Scientist: A phenylalanine near the target's N-terminus stands out in this site, an aromatic ring among charged neighbours. The target is an archaeal HTH iclR-type domain-containing protein, paired with a 67-residue minibinder.

Target: MSDTKIFRRMPRKLLEKVAALPDMLKEPFVALYCLESSLNRPVKAAEVAKHIGKARAYTHSLLLQLERLGLVKTSKKGKVKLFSINPERGKKE

Starting binder: GPPELVKKIADILRILGKHPDSEEVWAALEKQFAELDKLTGSEEEAIEKVDQIRDALQAVIDEEKAS

Modelled complex:
Amino acid sequence: MSDTKIFRRMPRKLLEKVAALPDMLKEPFVALYCLESSLNRPVKAAEVAKHIGKARAYTHSLLLQLERLGLVKTSKKGKVKLFSINPERGKKE
Amino acid sequence: GPPELVKKIADILRILGKHPDSEEVWAALEKQFAELDKLTGSEEEAIEKVDQIRDALQAVIDEEKAS
């Protein structure tokens, strides 16, 4: 599935939230959304970093900011931290 | 090299972020999304379509500024 068709599948309310993010967070969010949809699994920060051509540590920090904002969630497989989109179930506490 | 398509999609989101209350900009995006549903071509065609989306949004913005 192409990134364009994945982008089209973003609901308008999600697009509004992403459009309101600081600009630096938009690209890592879009990359995670596209990678998760293509791979059908949670994604490593290294995979997102490679997809957007940025440093791994920098990308990891941006994904954590997205988690804090409720748009991204983390999980683990063994010791490896993984990232996925939080589909409106990420109600802030 | 960096994935060009994700960067272009992020650019569209930056445009949307500058005009969050413009129903004309959002309507232009939704019209372009309907055209994406018809797309069956390659990744290269997808990049060209994303460029067309950006240009369509910018044209609406430019028209609003001119009035």
């Amino acid at each position: 599935m192409s990134d364009t068709k994945i982008f089209r599948r973003m609901p308008r309310k999600l697009l509004e939230k992403v459009a309101a993010l600081p600009d630096m967070l938009k690209e890592p969010f879009v990359a995670l959304y596209c990678l998760e949809s293509s791979l059908n699994r949670p994604v490593k920060a290294a995979e997102v970093a490679k997809h957007i051509g940025k440093a791994r540590a920098y990308t990891h920090s941006l994904l954590l900011q997205l988690e804090r904002l409720g748009l991204v969630k983390t999980s683990k497989k063994g010791k490896v931290k993984l990232f996925s989109i939080n589909p409106e179930r990420g109600k802030k506490e | 090299g960096p994935p060009e398509l994700v960067k272009k999609i992020a650019d569209i989101l930056r445009i949307l972020g500058k005009h969050p209350d413009s129903e004309e900009v959002w309507a232009a995006l939704e019209k372009q999304f309907a055209e994406l549903d018809k797309l069956t071509g390659s990744e290269e065609e997808a990049i060209e379509k994303v460029d067309q989306i950006r240009d369509a949004l910018q044209a609406v913005i430019d028209e609003e500024k001119a009035s």

How do they meet?

Colleague: That ring is target Phe7, contacted by binder Ile9, Ile12 and Phe33. Nearby, target Arg8 and Arg12 form salt bridges with the binder's second helix. All structures and binding effects here are computed predictions, not measurements. Each candidate is compared with the template, the best design so far.

Scientist: Briefly, what is the expected effect of p.Leu39Val?

Colleague: It is expected to enhance binding, and becomes the template. Both leucine and valine at this loop position only graze target Lys5. Binder Val6 trades target His51 for Glu27, but the contacts don't clearly explain the gain.

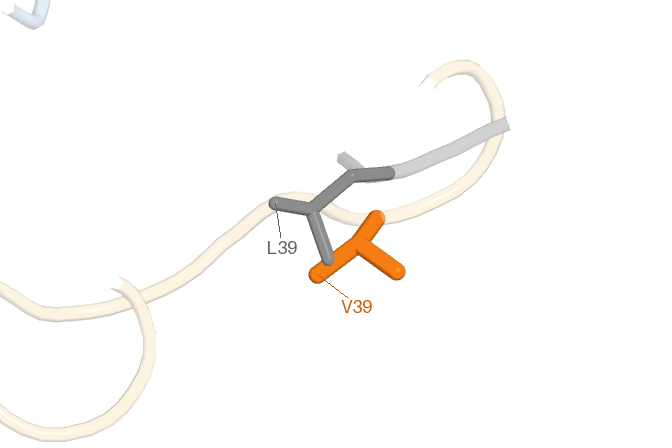
The p.Leu39Val site, old side chain gray and new orange; target residues, blue in close-ups, are too distant to appear here. The close-ups each come from a single predicted structure, whose polar contacts are dashed; the text goes by what most predictions agree on, which may be fewer bonds.

Scientist: Is p.Leu5Pro likely to harm binding?

Colleague: No, it is predicted to help, and is kept. Proline retains leucine's contact with target Asp3, while binder Leu13 gains target Ala19 and binder Phe33 gains a backbone hydrogen bond to target Arg8. Proline is often tolerated where a helix begins, and may settle this one's position.

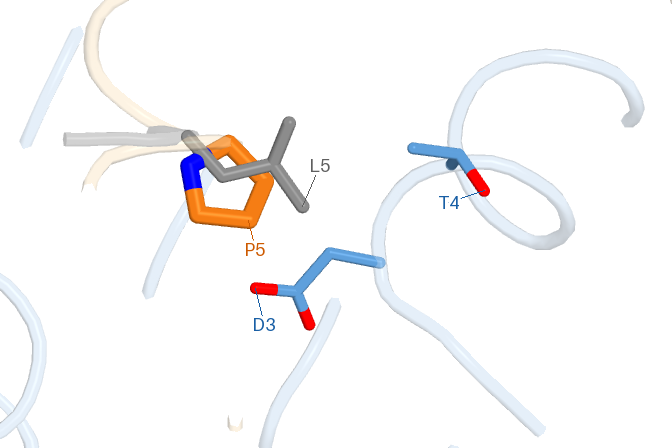
Substitution p.Leu5Pro beside target Asp3 and Thr4.

Scientist: Should I prioritize p.Leu13Ile/p.Leu16Phe/p.Glu23Asp?

Colleague: No, predicted binding falls sharply. Position 13 exchanges target Lys26 for Phe7 and Leu15, and binder Phe16 reaches target Leu15 and Glu16, while binder Trp26 loses that glutamate. The shorter Asp23 gives up the salt bridge to target Arg12. Any of the three could contribute.

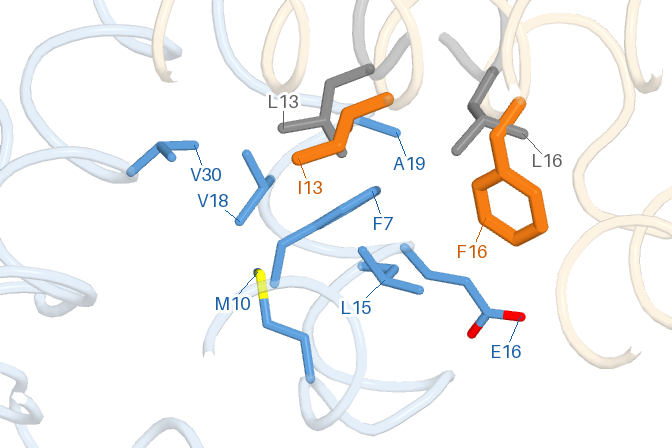
Substitutions p.Leu13Ile/p.Leu16Phe with target Phe7, Leu15, Glu16, Val18 and Ala19.

Scientist: Is p.Pro3Gln/p.Ala46Met/p.Val50Leu a poorer binder than the template?

Colleague: No, it is modelled as a better one, and all three carry forward. On the binder's third helix, both positions keep target Thr4, with Met46 adding target Lys5 and Leu50 adding target Phe7. Longer hydrophobic side chains plausibly fill spare room. Position 3 has no lasting contact either way, though no substitution can be credited alone.

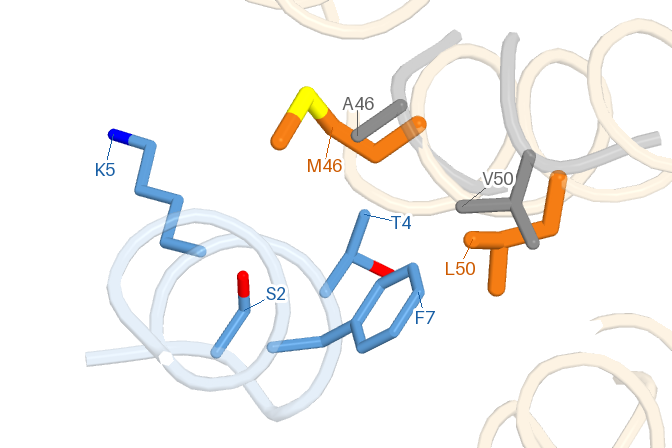
Substitutions p.Ala46Met/p.Val50Leu with target Ser2, Thr4, Lys5 and Phe7.

Scientist: Does p.Ile47Val bind more tightly than the template?

Colleague: No, computed binding is essentially unchanged, so Ile47 stays. Either side chain just brushes target Thr4. Binder Glu23 loses its salt bridge to target Arg12, suggesting that this pairing is dispensable here.

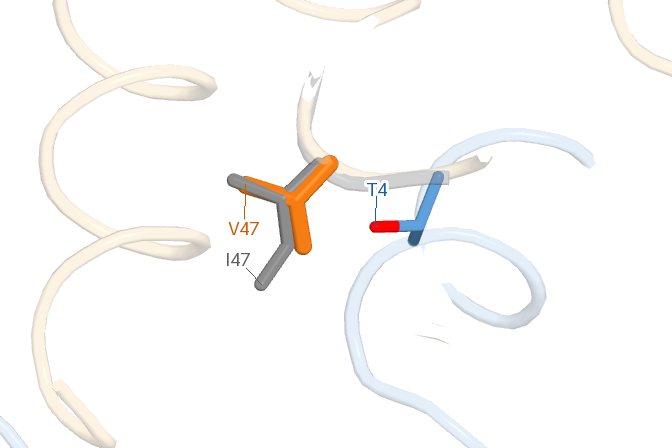
Substitution p.Ile47Val near target Thr4.

Scientist: What effect should I expect from p.Phe33Pro?

Colleague: It is expected to diminish binding greatly. Binder Phe33 lies against target Phe7, Arg8 and Leu15, whereas proline scarcely reaches the arginine. Binder Leu50 also loses target Phe7. Removing the ring probably leaves a hollow, and proline may distort the second helix.

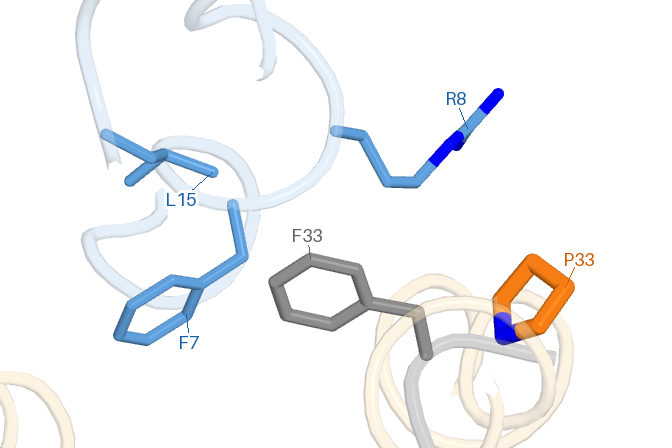
Substitution p.Phe33Pro facing target Phe7, Arg8 and Leu15.

Scientist: Is p.Val6Ser/p.Ile9Val/p.Glu43His likely to be harmful?

Colleague: Yes, harm is predicted. Binder Val6 rests against target Glu27, Val30 and Ala31; serine instead hydrogen-bonds to target His51. The smaller Val9 still meets target Phe7 and Val30, and position 43 stays peripheral. Lost hydrophobic contact may outweigh the new bond.

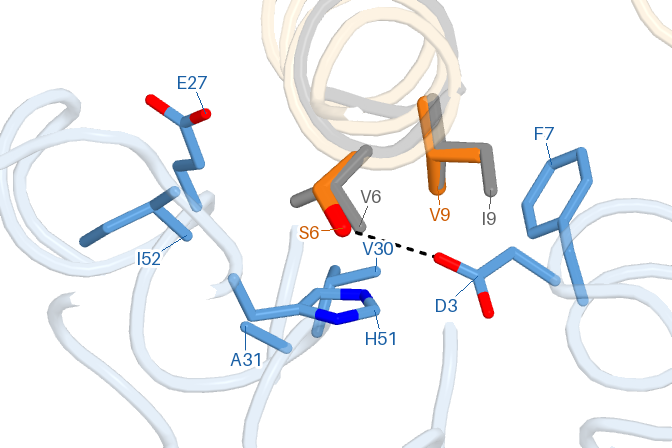
Substitutions p.Val6Ser/p.Ile9Val with target Phe7, Glu27, Val30, Ala31 and His51.

Scientist: Does p.Pro5Met/p.Arg14Ala/p.Phe33Leu deserve priority?

Colleague: No, modelled binding falls. Met5 sits more firmly against target Asp3, but Ala14 loses target Asp23, and Leu33 keeps target Phe7 and Arg8 without reaching Leu15. Shortening either of those side chains could explain the decline.

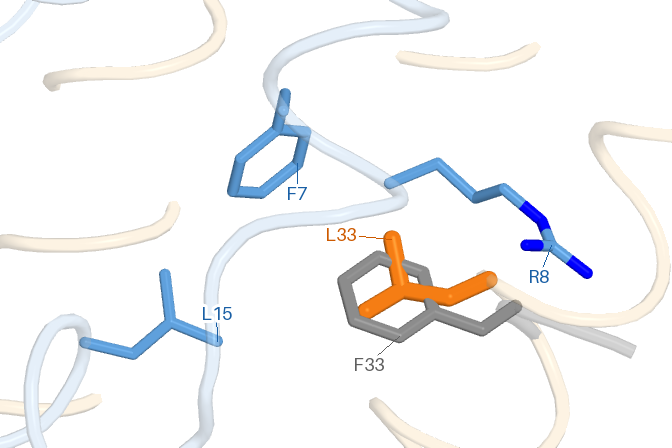
Substitution p.Phe33Leu with target Phe7, Arg8 and Leu15.

Scientist: Is p.Leu13Ile alone a poorer binder?

Colleague: No, it is predicted to be equivalent, and the template keeps leucine. Isoleucine retains target Val18, Ala19 and Lys26 and adds Phe7 and Leu15, while binder Phe33 loses target Leu15. The earlier drop with this substitution therefore probably involves p.Leu16Phe, p.Glu23Asp or the combination.

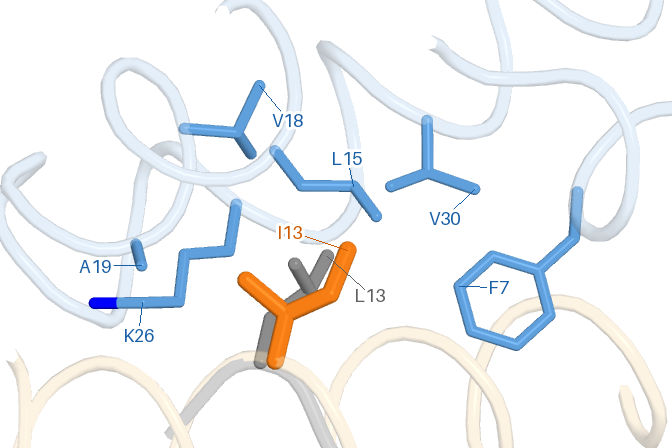
Substitution p.Leu13Ile among target Phe7, Leu15, Val18, Ala19 and Lys26.

Scientist: Does p.Leu13Arg bind more tightly?

Colleague: No, computed binding is far weaker. Leucine nestles against target Val18, Ala19 and Lys26, but the arginine candidate cannot be placed reliably, so its contacts are unknown. Burying a long, charged side chain in this largely nonpolar patch is presumably costly.

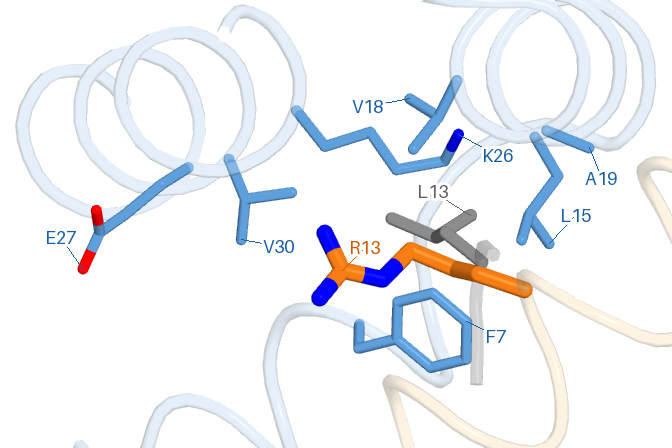
Substitution p.Leu13Arg with target Phe7, Leu15, Val18, Ala19 and Lys26.

Scientist: In short, what should p.Glu4Asp do to binding?

Colleague: No effect is expected, and it is not adopted. Binder Glu4, in a loop, has no stable partner. Aspartate comes near the like charge of target Glu27, apparently at little cost.

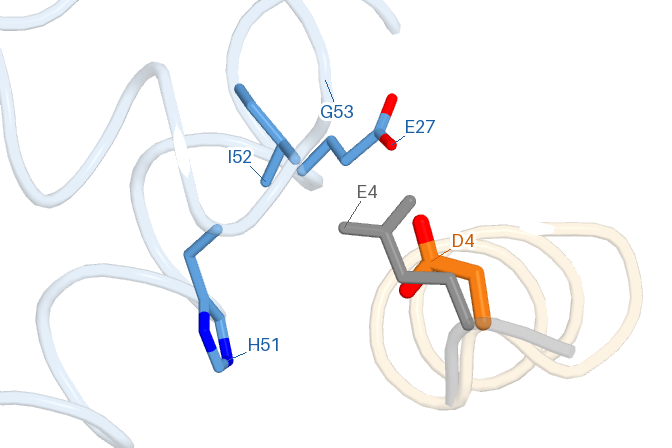
Substitution p.Glu4Asp near target Glu27, His51 and Ile52.

Scientist: Would p.Val6Ile/p.Leu29Met/p.Leu50Ile hurt binding?

Colleague: Yes, that is the prediction. Ile6 adds target Asp3 and His51, position 29 goes from skimming target Leu15 to contacting Phe7, and Ile50 keeps target Thr4 and Phe7. However, binder Leu13 loses target Ala19 and binder Leu36 loses target Thr4, so the new shapes may disturb the fit elsewhere.

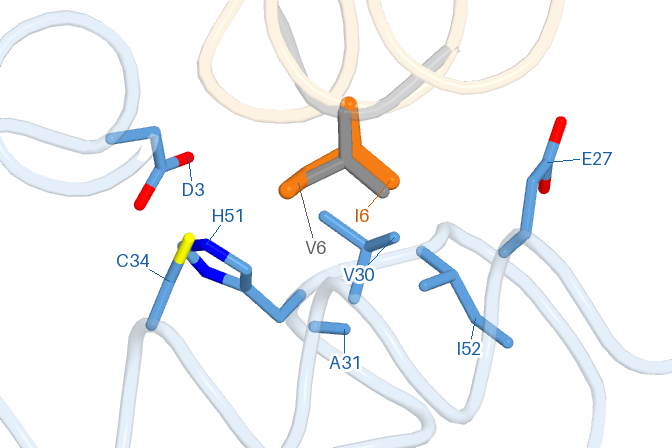
Substitution p.Val6Ile with target Asp3, Glu27, Val30, Ala31 and His51.

Scientist: Should I favor p.Leu16Ile/p.Phe33Leu/p.Leu50Val when choosing binders to make?

Colleague: No, predicted binding drops steeply. Ile16 improves on a glancing contact with target Ala19, but Leu33 loses target Arg8 and Leu15, and Val50 loses target Phe7. Thinner packing around the target's ring is a plausible cause, though the substitutions aren't separated.

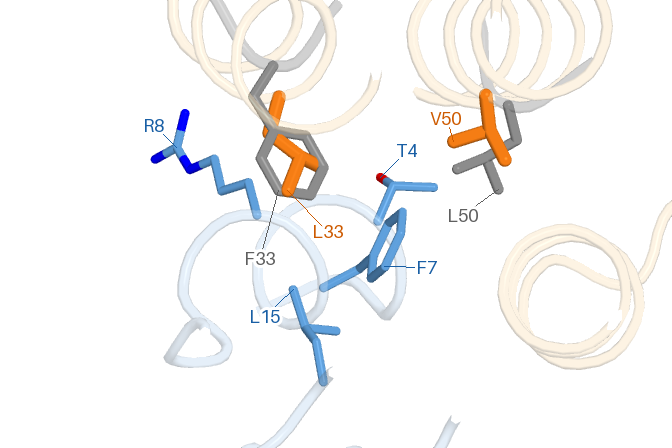
Substitutions p.Phe33Leu/p.Leu50Val with target Thr4, Phe7, Arg8 and Leu15.

Scientist: Is p.Val6Ile by itself poorer than the template?

Colleague: No, it is modelled as equivalent, so valine stays. Isoleucine keeps target Glu27, Val30 and Ala31 and again adds Asp3 and His51. This points to p.Leu29Met, p.Leu50Ile or the combination as the trouble in that earlier candidate.

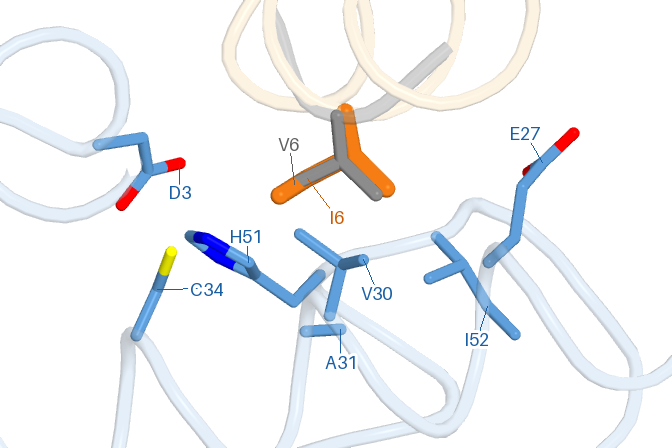
Substitution p.Val6Ile alone, beside target Asp3, Glu27, Val30, Ala31 and His51.

Scientist: Does p.Glu4Arg give tighter binding?

Colleague: No, predicted binding is about the same, and glutamate stays. Neither residue holds a target contact, which may be why reversing the charge matters so little.

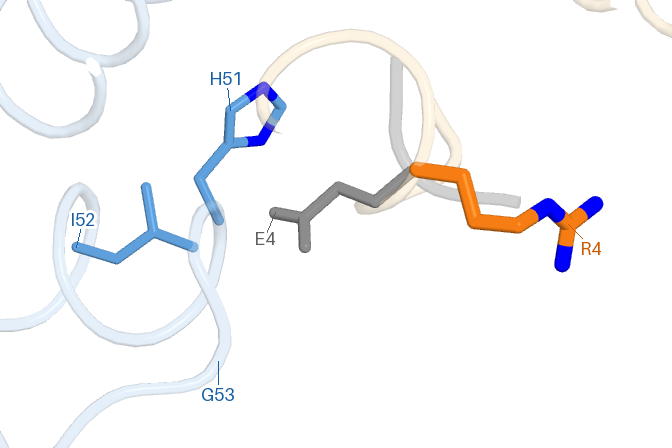
Substitution p.Glu4Arg near target His51, Ile52 and Gly53.

Scientist: What is the expected effect of p.Ile9Arg?

Colleague: Binding is expected to diminish greatly. Isoleucine spans target Phe7 and Val30, while arginine keeps only the valine. Binder Arg14, Met46 and Leu50 also lose target Lys26, Lys5 and Thr4, respectively. A charge in this hydrophobic cluster probably unsettles the wider interface.

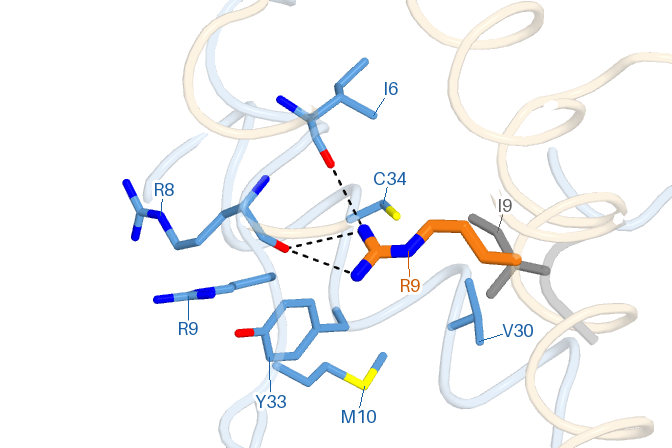
Substitution p.Ile9Arg with target Ile6, Met10, Val30 and Tyr33.

Scientist: Which design comes out best overall?

Colleague: The one carrying p.Pro3Gln/p.Leu5Pro/p.Leu39Val/p.Ala46Met/p.Val50Leu. It is predicted to bind far better than the starting binder, with a confidently modelled interface.

Final binder: GPQEPVKKIADILRILGKHPDSEEVWAALEKQFAELDKVTGSEEEMIEKLDQIRDALQAVIDEEKAS

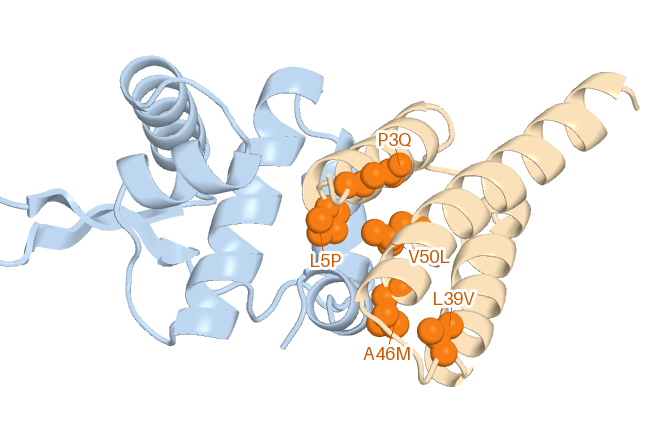
The final complex, target pale blue and binder pale orange, with side chains that differ from the start as orange spheres.

Scientist: So what does this target want from a binder?

Colleague: The predictions favor a hydrophobic enclosure of target Phe7 by binder Ile9, Ile12, Phe33 and Leu50, with phenylalanine at 33 also covering target Arg8 and Leu15. Binder position 13 suits leucine or isoleucine against target Val18 and Ala19, and position 6 suits valine or isoleucine against target Val30 and Ala31. Binder Met46 and Leu50, introduced together with Gln3, cover the target's first helix. Binder Pro5 and Val39 are each favored despite little direct contact.

Around that core, binder Trp26 lies along target Arg12, Leu15 and Glu16, binder Arg14 meets target Asp23 and Lys26, and binder Glu23 and Asp37 pair with target Arg12 and Arg8. Binder position 4 tolerates either charge.

The predictions argue most clearly against arginine at 9 or 13 and proline at 33. Leucine at 33 and serine at 6 also look unfavorable, although that evidence comes only from combined substitutions.